# Mutations in a minibinder against PurL

The target is phosphoribosylformylglycinamidine synthase subunit PurL from a bioreactor metagenome, possibly a single domain of it.

Target sequence: MGLIPSPEDFLPCGAWEEGDLLFLVGPCNPALAGSLYIRSLGRPEAGRPLEFSGEAEKDFSERALRTARKKAAHSGRALAGGGLAAALAKDSAESGCGARIALGIPTRKDVVLFGEGGARALYSVPMSRVPLFKAIWSGYPCLELGRAGGDVLSVGGAFSLAVSRIQEIWRNN

Starting binder sequence: HKKYRPEKLDEESLFRFLAKAHNEGESFSLSDNEDVKLLLDGKEGILKITSPTETKEEYLVMTDDGFYLVTEEN

Co-folded model of the target and the binder:
């Protein structure tokens, strides 16, 4: 059991930087895979780093640990209640940084944004580290979402809201 | 049988809903509820919201003109 936590085992949540590339790792259609979904992770707390020790999801956990230890991303957040949409909102609010997201895949946008389940995480990756990040996640579902930047969180065809408004909403809830 | 009432959500209301769902442990799953589909024709699908504290059925529906919260009436 070599899973004693240390600072190098975690990436911060909500630490987007202007120009970072945002990635969703994990299935884009988690609700359809939900009949096979194993509920191995507890409810993540706000601001909590990615959980390292999910038992049914060892492949995900090993790649997440490597991402942290190699500093292949600025920010990492495991998806929880509210799915990708909630993760985007919370990271944007915490970082004070917007994003321009385009879901250019055939999967239904509501399922991608709000579906839950599966071992999934949202990463913010500086362009210089994208080759390393993609190498770590090779063979696991990985979708480029768009770029961090500006003061508006925008998901094409779904919603758009100023980061300052998101910050106010999340601070008061 | 059951009656449902749709309510359109603007972006701020959607984000307040997301914040509450995240903090209170609500979950989303696919639904094929035909009565809700008929209320909002042209939708590809519906997400059922399961809350540990609510007993009435709630659905989040993404449409071409935005998001609707659809709630069961008694």

All structures and binding effects described here are computed, and none is measured.

## Round 1: alanine in place of Leu14

The starting binder serves as the reference, the best design so far. Its Leu14, in the first helix, rests against the target's Phe159. The mutation is predicted to impair binding. Alanine makes no lasting contact, probably because it is too short to cover that aromatic ring.

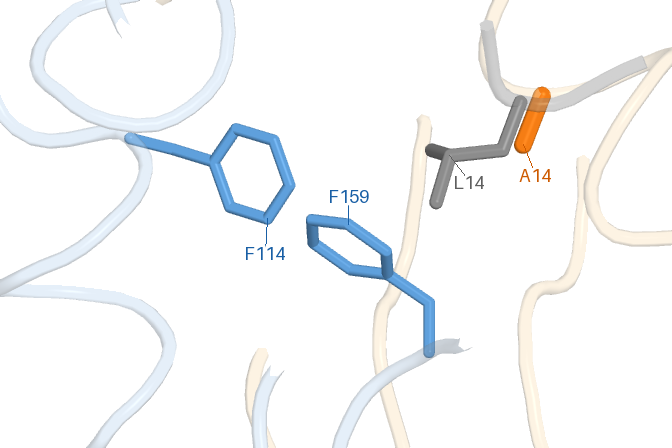
Alanine in place of binder Leu14 near target Phe114 and Phe159, with the old side chain gray, the new one orange and target residues blue. Each close-up shows one of several predicted models, with close polar atoms joined by dashes; the text goes by what most predictions agree on, which may be fewer bonds.

## Round 2: aspartate in place of Glu26

Binder Glu26 sits in a loop and only grazes the target's Gly81 and Glu116. Predicted binding is essentially unchanged. Aspartate keeps the charge and is just as peripheral, so the reference stays.

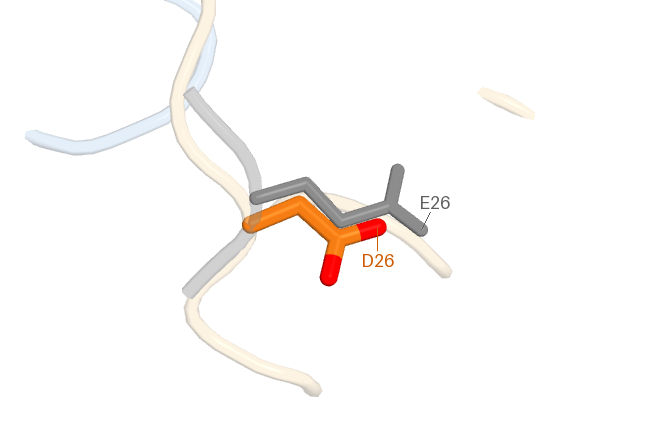
Aspartate in place of binder Glu26, with no target residue close enough to draw.

## Round 3: alanine in place of Glu12, tyrosine in place of Leu18, aspartate in place of Asn23

On the binder's helix, Glu12 touches target Leu161 and forms a salt bridge with Arg165. Leu18 meets target Ala85 and Phe114, and Asn23 hydrogen-bonds to the target backbone at Asn173.

Together the mutations are computed to be strongly unfavorable, and the binder cannot be placed reliably. Losing the salt bridge or crowding the leucine's site could be responsible, but the effects cannot be separated.

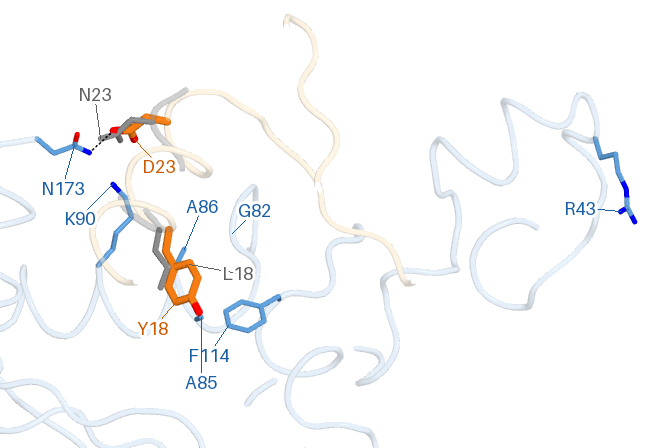
Tyrosine and aspartate in place of binder Leu18 and Asn23, with target residues including Ala85, Phe114 and Asn173.

## Round 4: leucine in place of Phe28

From the binder's second strand, Phe28 lies against target Gly82 and Phe114. The swap is computed to be about neutral and is not kept. Leucine still reaches Phe114, and adds contact and a backbone hydrogen bond with target Glu116, suggesting that a ring is dispensable here.

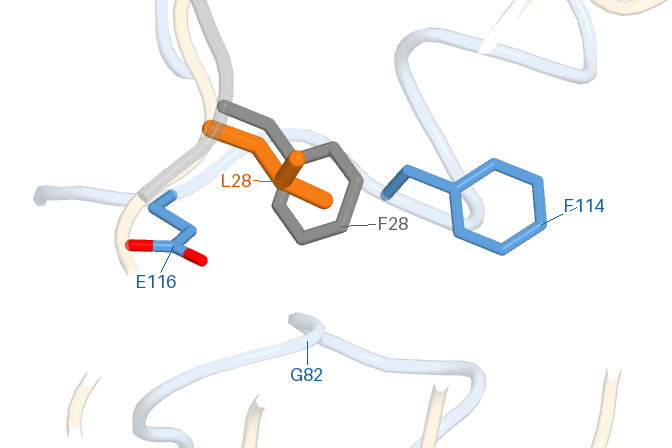
Leucine in place of binder Phe28, beside target Gly82, Phe114 and Glu116.

## Round 5: aspartate in place of Phe15, phenylalanine in place of Leu30

Binder Phe15 projects from the helix into a hydrophobic pocket formed by target Ala89, Leu153, Phe159, Leu161, Ile166 and Ile169. Leu30, on the second strand, touches target Ala31.

The pair is predicted to impair binding severely, leaving no dependable model of the complex. Burying a carboxylate among nonpolar side chains is the likely cost, though Phe30 may contribute.

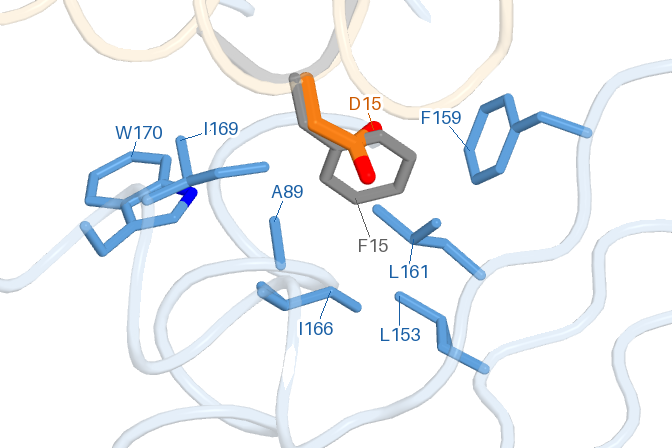
Aspartate in place of binder Phe15, overlaid on the earlier pose near target Phe159, Leu161 and Ile166.

## Round 6: lysine in place of Phe15, arginine in place of Asn23, leucine in place of Phe67

Besides pocket-filling Phe15 and hydrogen-bonding Asn23, this round changes the binder's fifth strand, where Phe67 contacts target Phe114, Ala158 and Phe159. The result is computed to be highly unfavorable, with the binder's position uncertain. A positive charge probably suits the pocket no better than a negative one, although lysine is not tested alone.

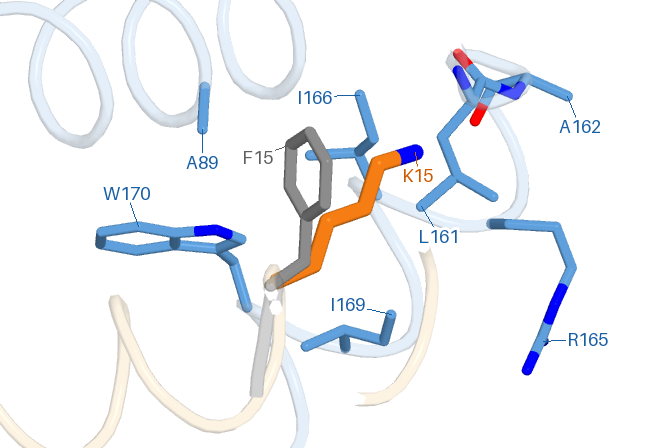
Lysine in place of binder Phe15, overlaid on the earlier pose near target Leu161, Arg165 and Ile166.

## Round 7: aspartate in place of Glu11

Glu11, early in the binder's helix, leans on target Phe159 and Leu161. No appreciable change in binding is predicted, and the reference stands. Aspartate trades the Leu161 contact for a hydrogen bond to the target backbone at Ser160, perhaps an even exchange.

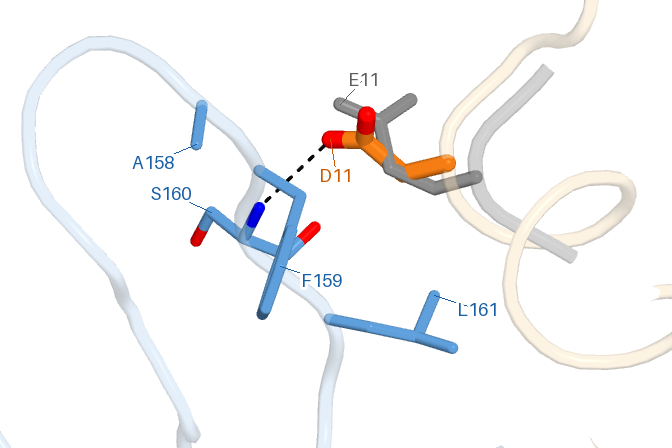
Aspartate in place of binder Glu11, alongside target Phe159, Ser160 and Leu161.

## Round 8: phenylalanine in place of His22, glycine in place of Asp41

His22, late in the binder's helix, hydrogen-bonds to the target backbone at Gly81, while the loop residue Asp41 has no stable partner on the target. These mutations are predicted to improve binding, and both enter the reference.

Phe22 nestles among target Arg77, Ala86, Lys90 and Trp170, and Gly41 makes no steady contact. A nonpolar ring against tryptophan and the hydrocarbon stems of the basic residues plausibly outweighs the lost hydrogen bond, though an indirect effect of glycine remains possible.

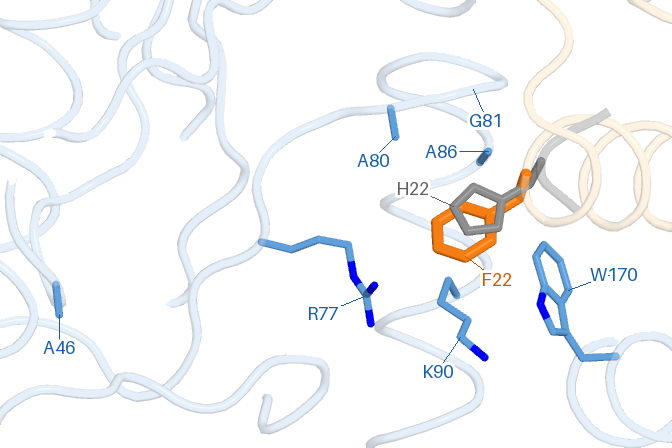
Phenylalanine in place of binder His22, among target Arg77, Ala86, Lys90 and Trp170.

## Round 9: methionine in place of Phe22, glutamine in place of Met62

The newly placed Phe22 changes along with Met62, which reaches from the binder's fourth strand to target Lys109, Asp110 and Ala158. A large impairment of binding is predicted. Met22 retains only target Ala86 and Lys90, and Gln62 only Asp110. Thinner packing at either site could explain the loss.

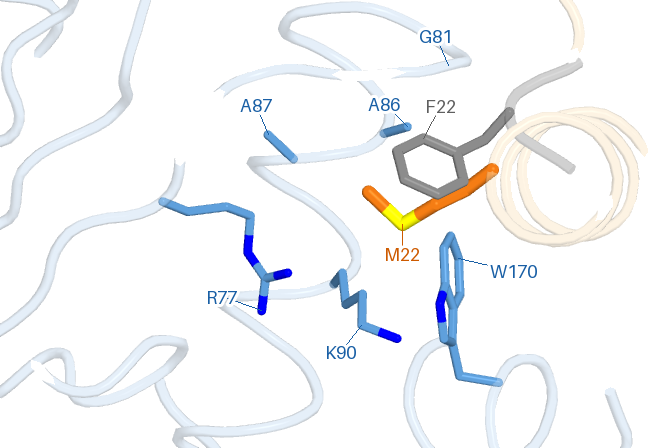
Methionine in place of binder Phe22, near target Arg77, Ala86, Lys90 and Trp170.

## Round 10: tyrosine in place of Phe15, serine in place of Asn23

In the reference, binder Phe15 still fills the pocket and Asn23 still bonds to target Asn173. The combination is computed to be very unfavorable.

Tyr15 hydrogen-bonds to the target backbone at Ala162 but loses Ala89, Leu153 and Phe159, while Ser23 has no regular partner. The hydroxyl may draw the ring away from its nonpolar seat, though the serine's share is unknown.

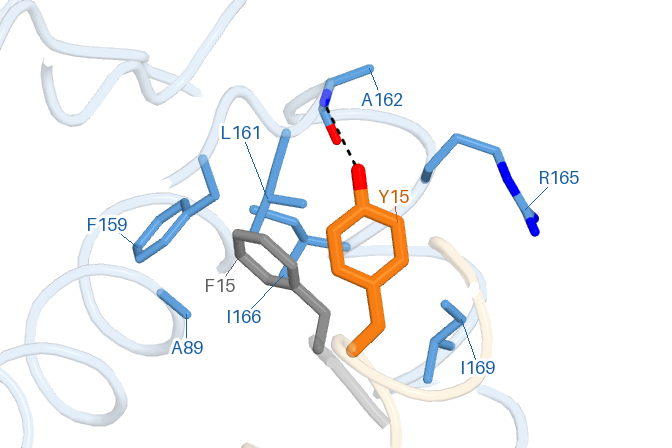
Tyrosine in place of binder Phe15, with target Phe159, Leu161, Ala162 and Ile166.

## Round 11: arginine in place of Phe28

Binder Phe28 again starts against target Gly82 and Phe114. This mutation is computed to be favorable, and Arg28 joins the reference.

Arginine gives up those contacts for a salt bridge and a backbone hydrogen bond with target Glu116. Binder Ser27 also bonds to Glu116 through its backbone, and binder Glu26 to the target backbone at Gly117. Charge pairing seems to draw this stretch into a polar network.

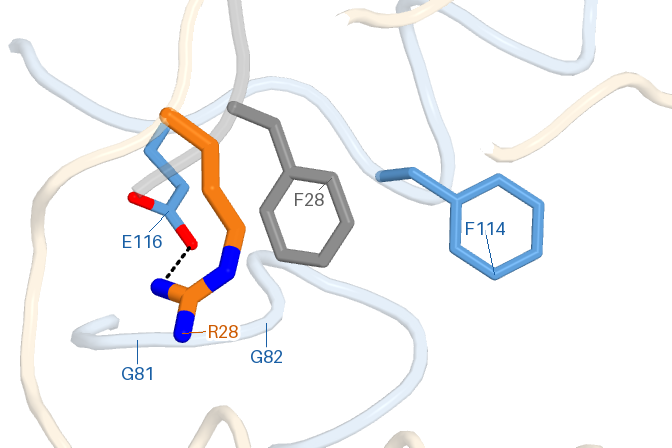
Arginine in place of binder Phe28, with target Gly82, Phe114 and Glu116.

## Round 12: methionine in place of Glu26, glutamine in place of Glu44

Binder Glu26 now contacts target Ala80 and Glu116 as well as bonding to Gly117. Glu44, in another loop, has no consistent target contact.

The mutations are predicted to impair binding. Met26 only skims the surface, Gln44 stays unengaged, and the backbone bonds from binder Ser27 and Arg28 to target Glu116 disappear. Glu26 may help hold that network together.

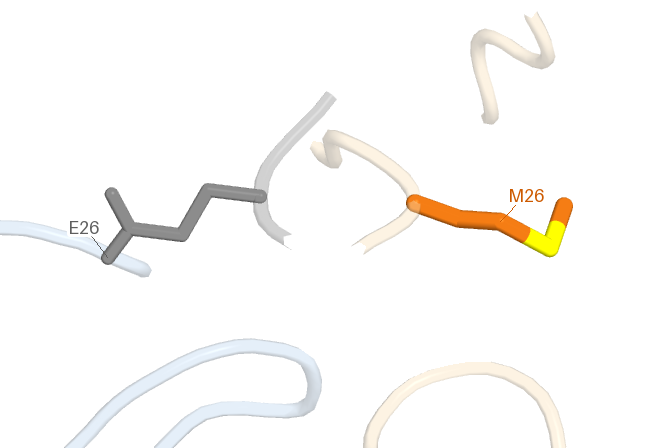
Methionine in place of binder Glu26, with the old binder overlaid on the new pose and no target residue close enough to draw.

## Round 13: threonine in place of Ser27

Ser27, on the binder's second strand, bonds to target Glu116 through its backbone. The computed effect is negligible, so serine remains. Threonine keeps the bond, as expected of a main-chain interaction.

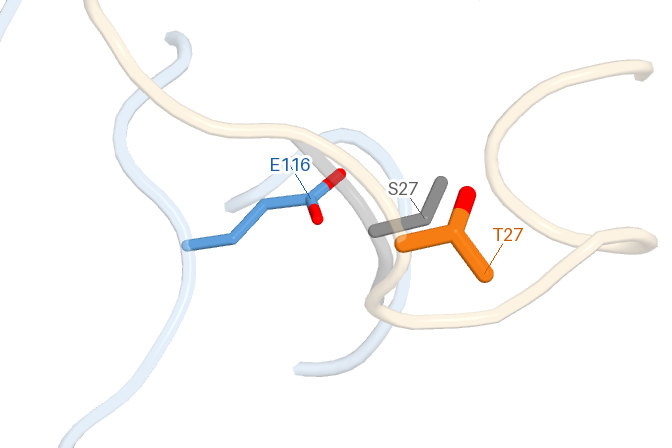
Threonine in place of binder Ser27, next to target Glu116.

## Round 14: asparagine in place of Phe15, alanine in place of Gly45

Binder Phe15 occupies the pocket, and the loop residue Gly45 brushes target Arg108 and Asp110. Binding is predicted to be badly impaired, and no trustworthy arrangement emerges. Even an uncharged polar group appears ill suited to the pocket, although losing glycine's flexibility could also matter.

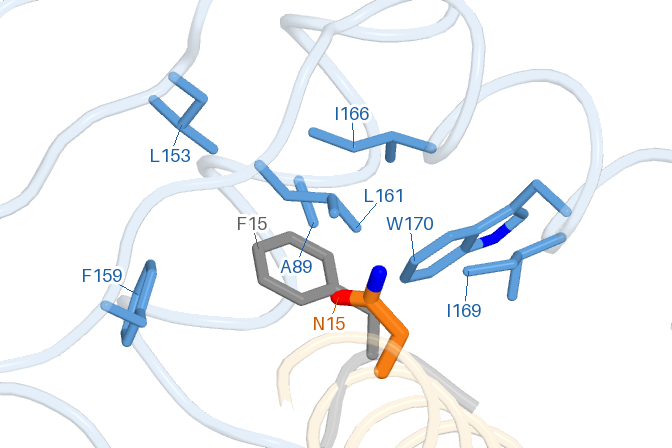
Asparagine in place of binder Phe15, overlaid on the earlier pose near target Leu153, Phe159 and Ile166.

## Round 15: leucine in place of Glu26, phenylalanine in place of Arg28, glutamine in place of Glu58

Binder Glu26 and Arg28 belong to the network around target Glu116 and Gly117, whereas Glu58, on the fourth strand, makes no persistent contact. The set is predicted to improve binding and becomes the reference.

Phe28 returns to target Gly82 and Phe114, Leu26 forms a backbone-to-backbone hydrogen bond with Gly82, and Gln58 stays uninvolved. This arrangement apparently more than replaces the salt bridge, but no single mutation can be credited.

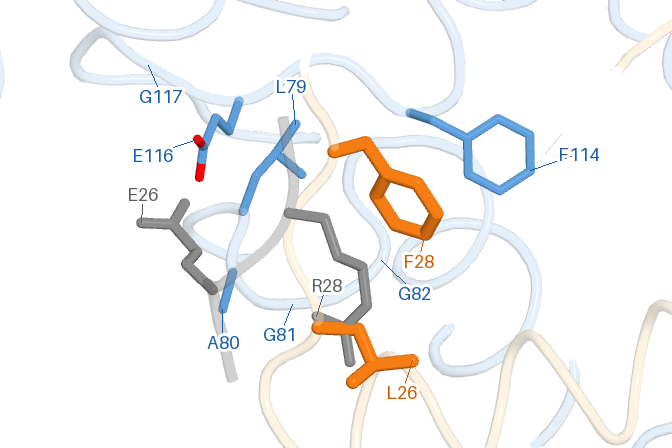
Phenylalanine and leucine in place of binder Arg28 and Glu26, near target Gly82, Phe114 and Glu116.

## Round 16: alanine in place of Ser27

Binder Ser27 now simply rests against target Glu116. Predicted binding holds about level, and the reference is retained. Alanine makes only glancing contact, suggesting that the hydroxyl adds little.

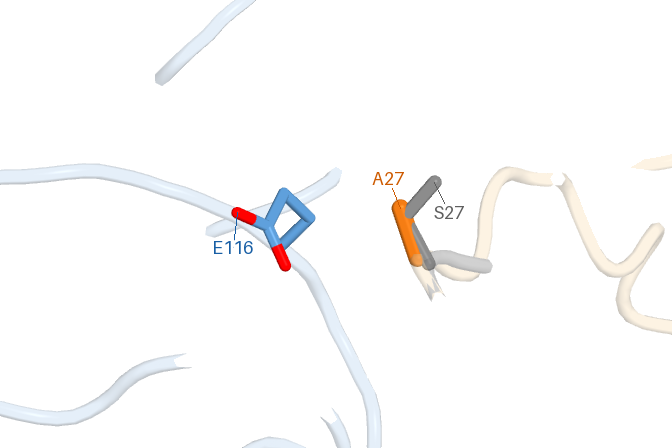
Alanine in place of binder Ser27, beside target Glu116.

## Round 17: methionine in place of Phe15, valine in place of Phe22, threonine in place of Met62

Binder Phe15 sits in the pocket, Phe22 against target Ala86, Lys90 and Trp170, and Met62 against target Lys109, Asp110 and Ala158. The variant is computed to be unfavorable.

Met15 keeps most pocket contacts, consistent with a preference for hydrophobic residues. Val22 reaches only Trp170 and Thr62 loses Ala158, so these shorter side chains may account for some of the decline.

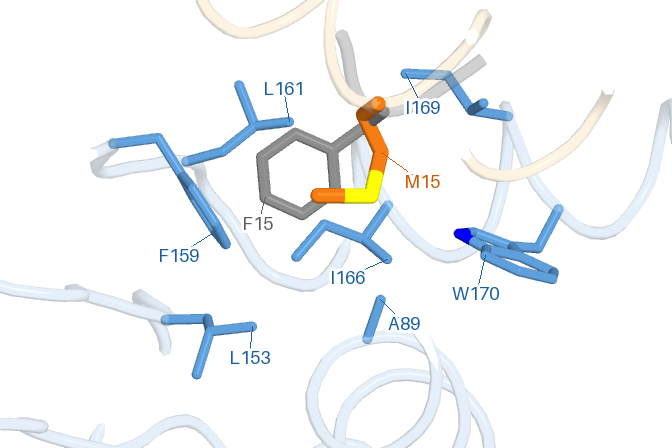
Methionine in place of binder Phe15, among target Ala89, Phe159, Leu161 and Ile166.

## Round 18: glutamine in place of Ala21, histidine in place of Gly25, isoleucine in place of Leu26

The binder's helical Ala21 and loop residue Gly25 lie at the fringe of target Gly81, with Ala21 also near Gly82, to which Leu26 bonds. The mutations are predicted to impair binding sharply.

Gln21 and Ile26 make only faint contact, His25 makes none consistently, and the Gly82 bond is gone. Replacing glycine or adding a β-branched residue might distort the loop.

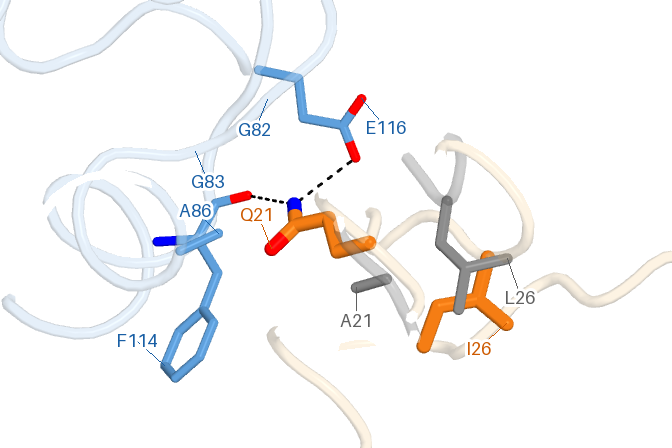
Glutamine and isoleucine in place of binder Ala21 and Leu26, near target Gly82, Ala86 and Glu116.

## The final design and what the target favors

The best design is the reference from round 15, carrying Phe22, Leu26, Gly41 and Gln58, with Phe28 restored. It is predicted to bind far better than the start, and its interface is modelled with confidence.

Final binder sequence: HKKYRPEKLDEESLFRFLAKAFNEGLSFSLSDNEDVKLLLGGKEGILKITSPTETKEQYLVMTDDGFYLVTEEN

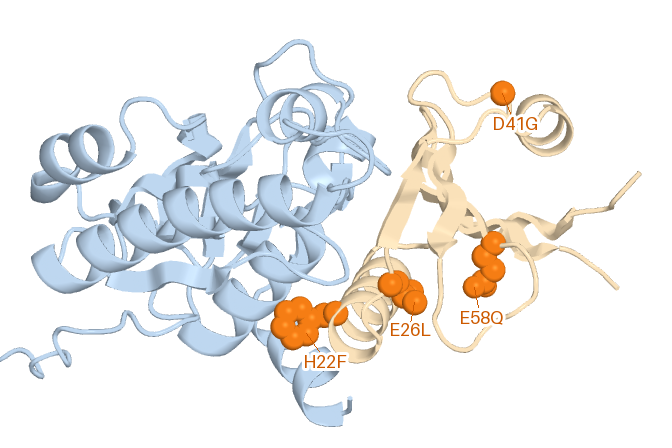
The final complex, with the target pale blue, the binder pale orange and side chains that differ from the start as orange spheres.

The predictions favor a hydrophobic helix face on the binder: Phe15 in the pocket around target Phe159, Leu161 and Ile166, Leu14 against Phe159, and Phe22 against target Ala86, Lys90 and Trp170. Binder Leu18, Phe28, Leu47, Leu60 and Phe67 surround target Phe114, while Met62 reaches target Ala158 and Glu12 pairs with target Arg165. Most of these positions are never varied alone, so their individual weight is uncertain.

Binder positions 26 and 28 are best chosen together. Glutamate with arginine engages target Glu116, but the top design pairs leucine with phenylalanine at target Gly82. Positions 11 and 27 tolerate the conservative changes tried.

The predictions argue against shortening Leu14 to alanine. On the evidence of combined mutations, they also discourage charged or polar groups at binder position 15, replacing Phe22 or Met62 with side chains that cover less of the target, and disturbing the turn from Ala21 to Leu26.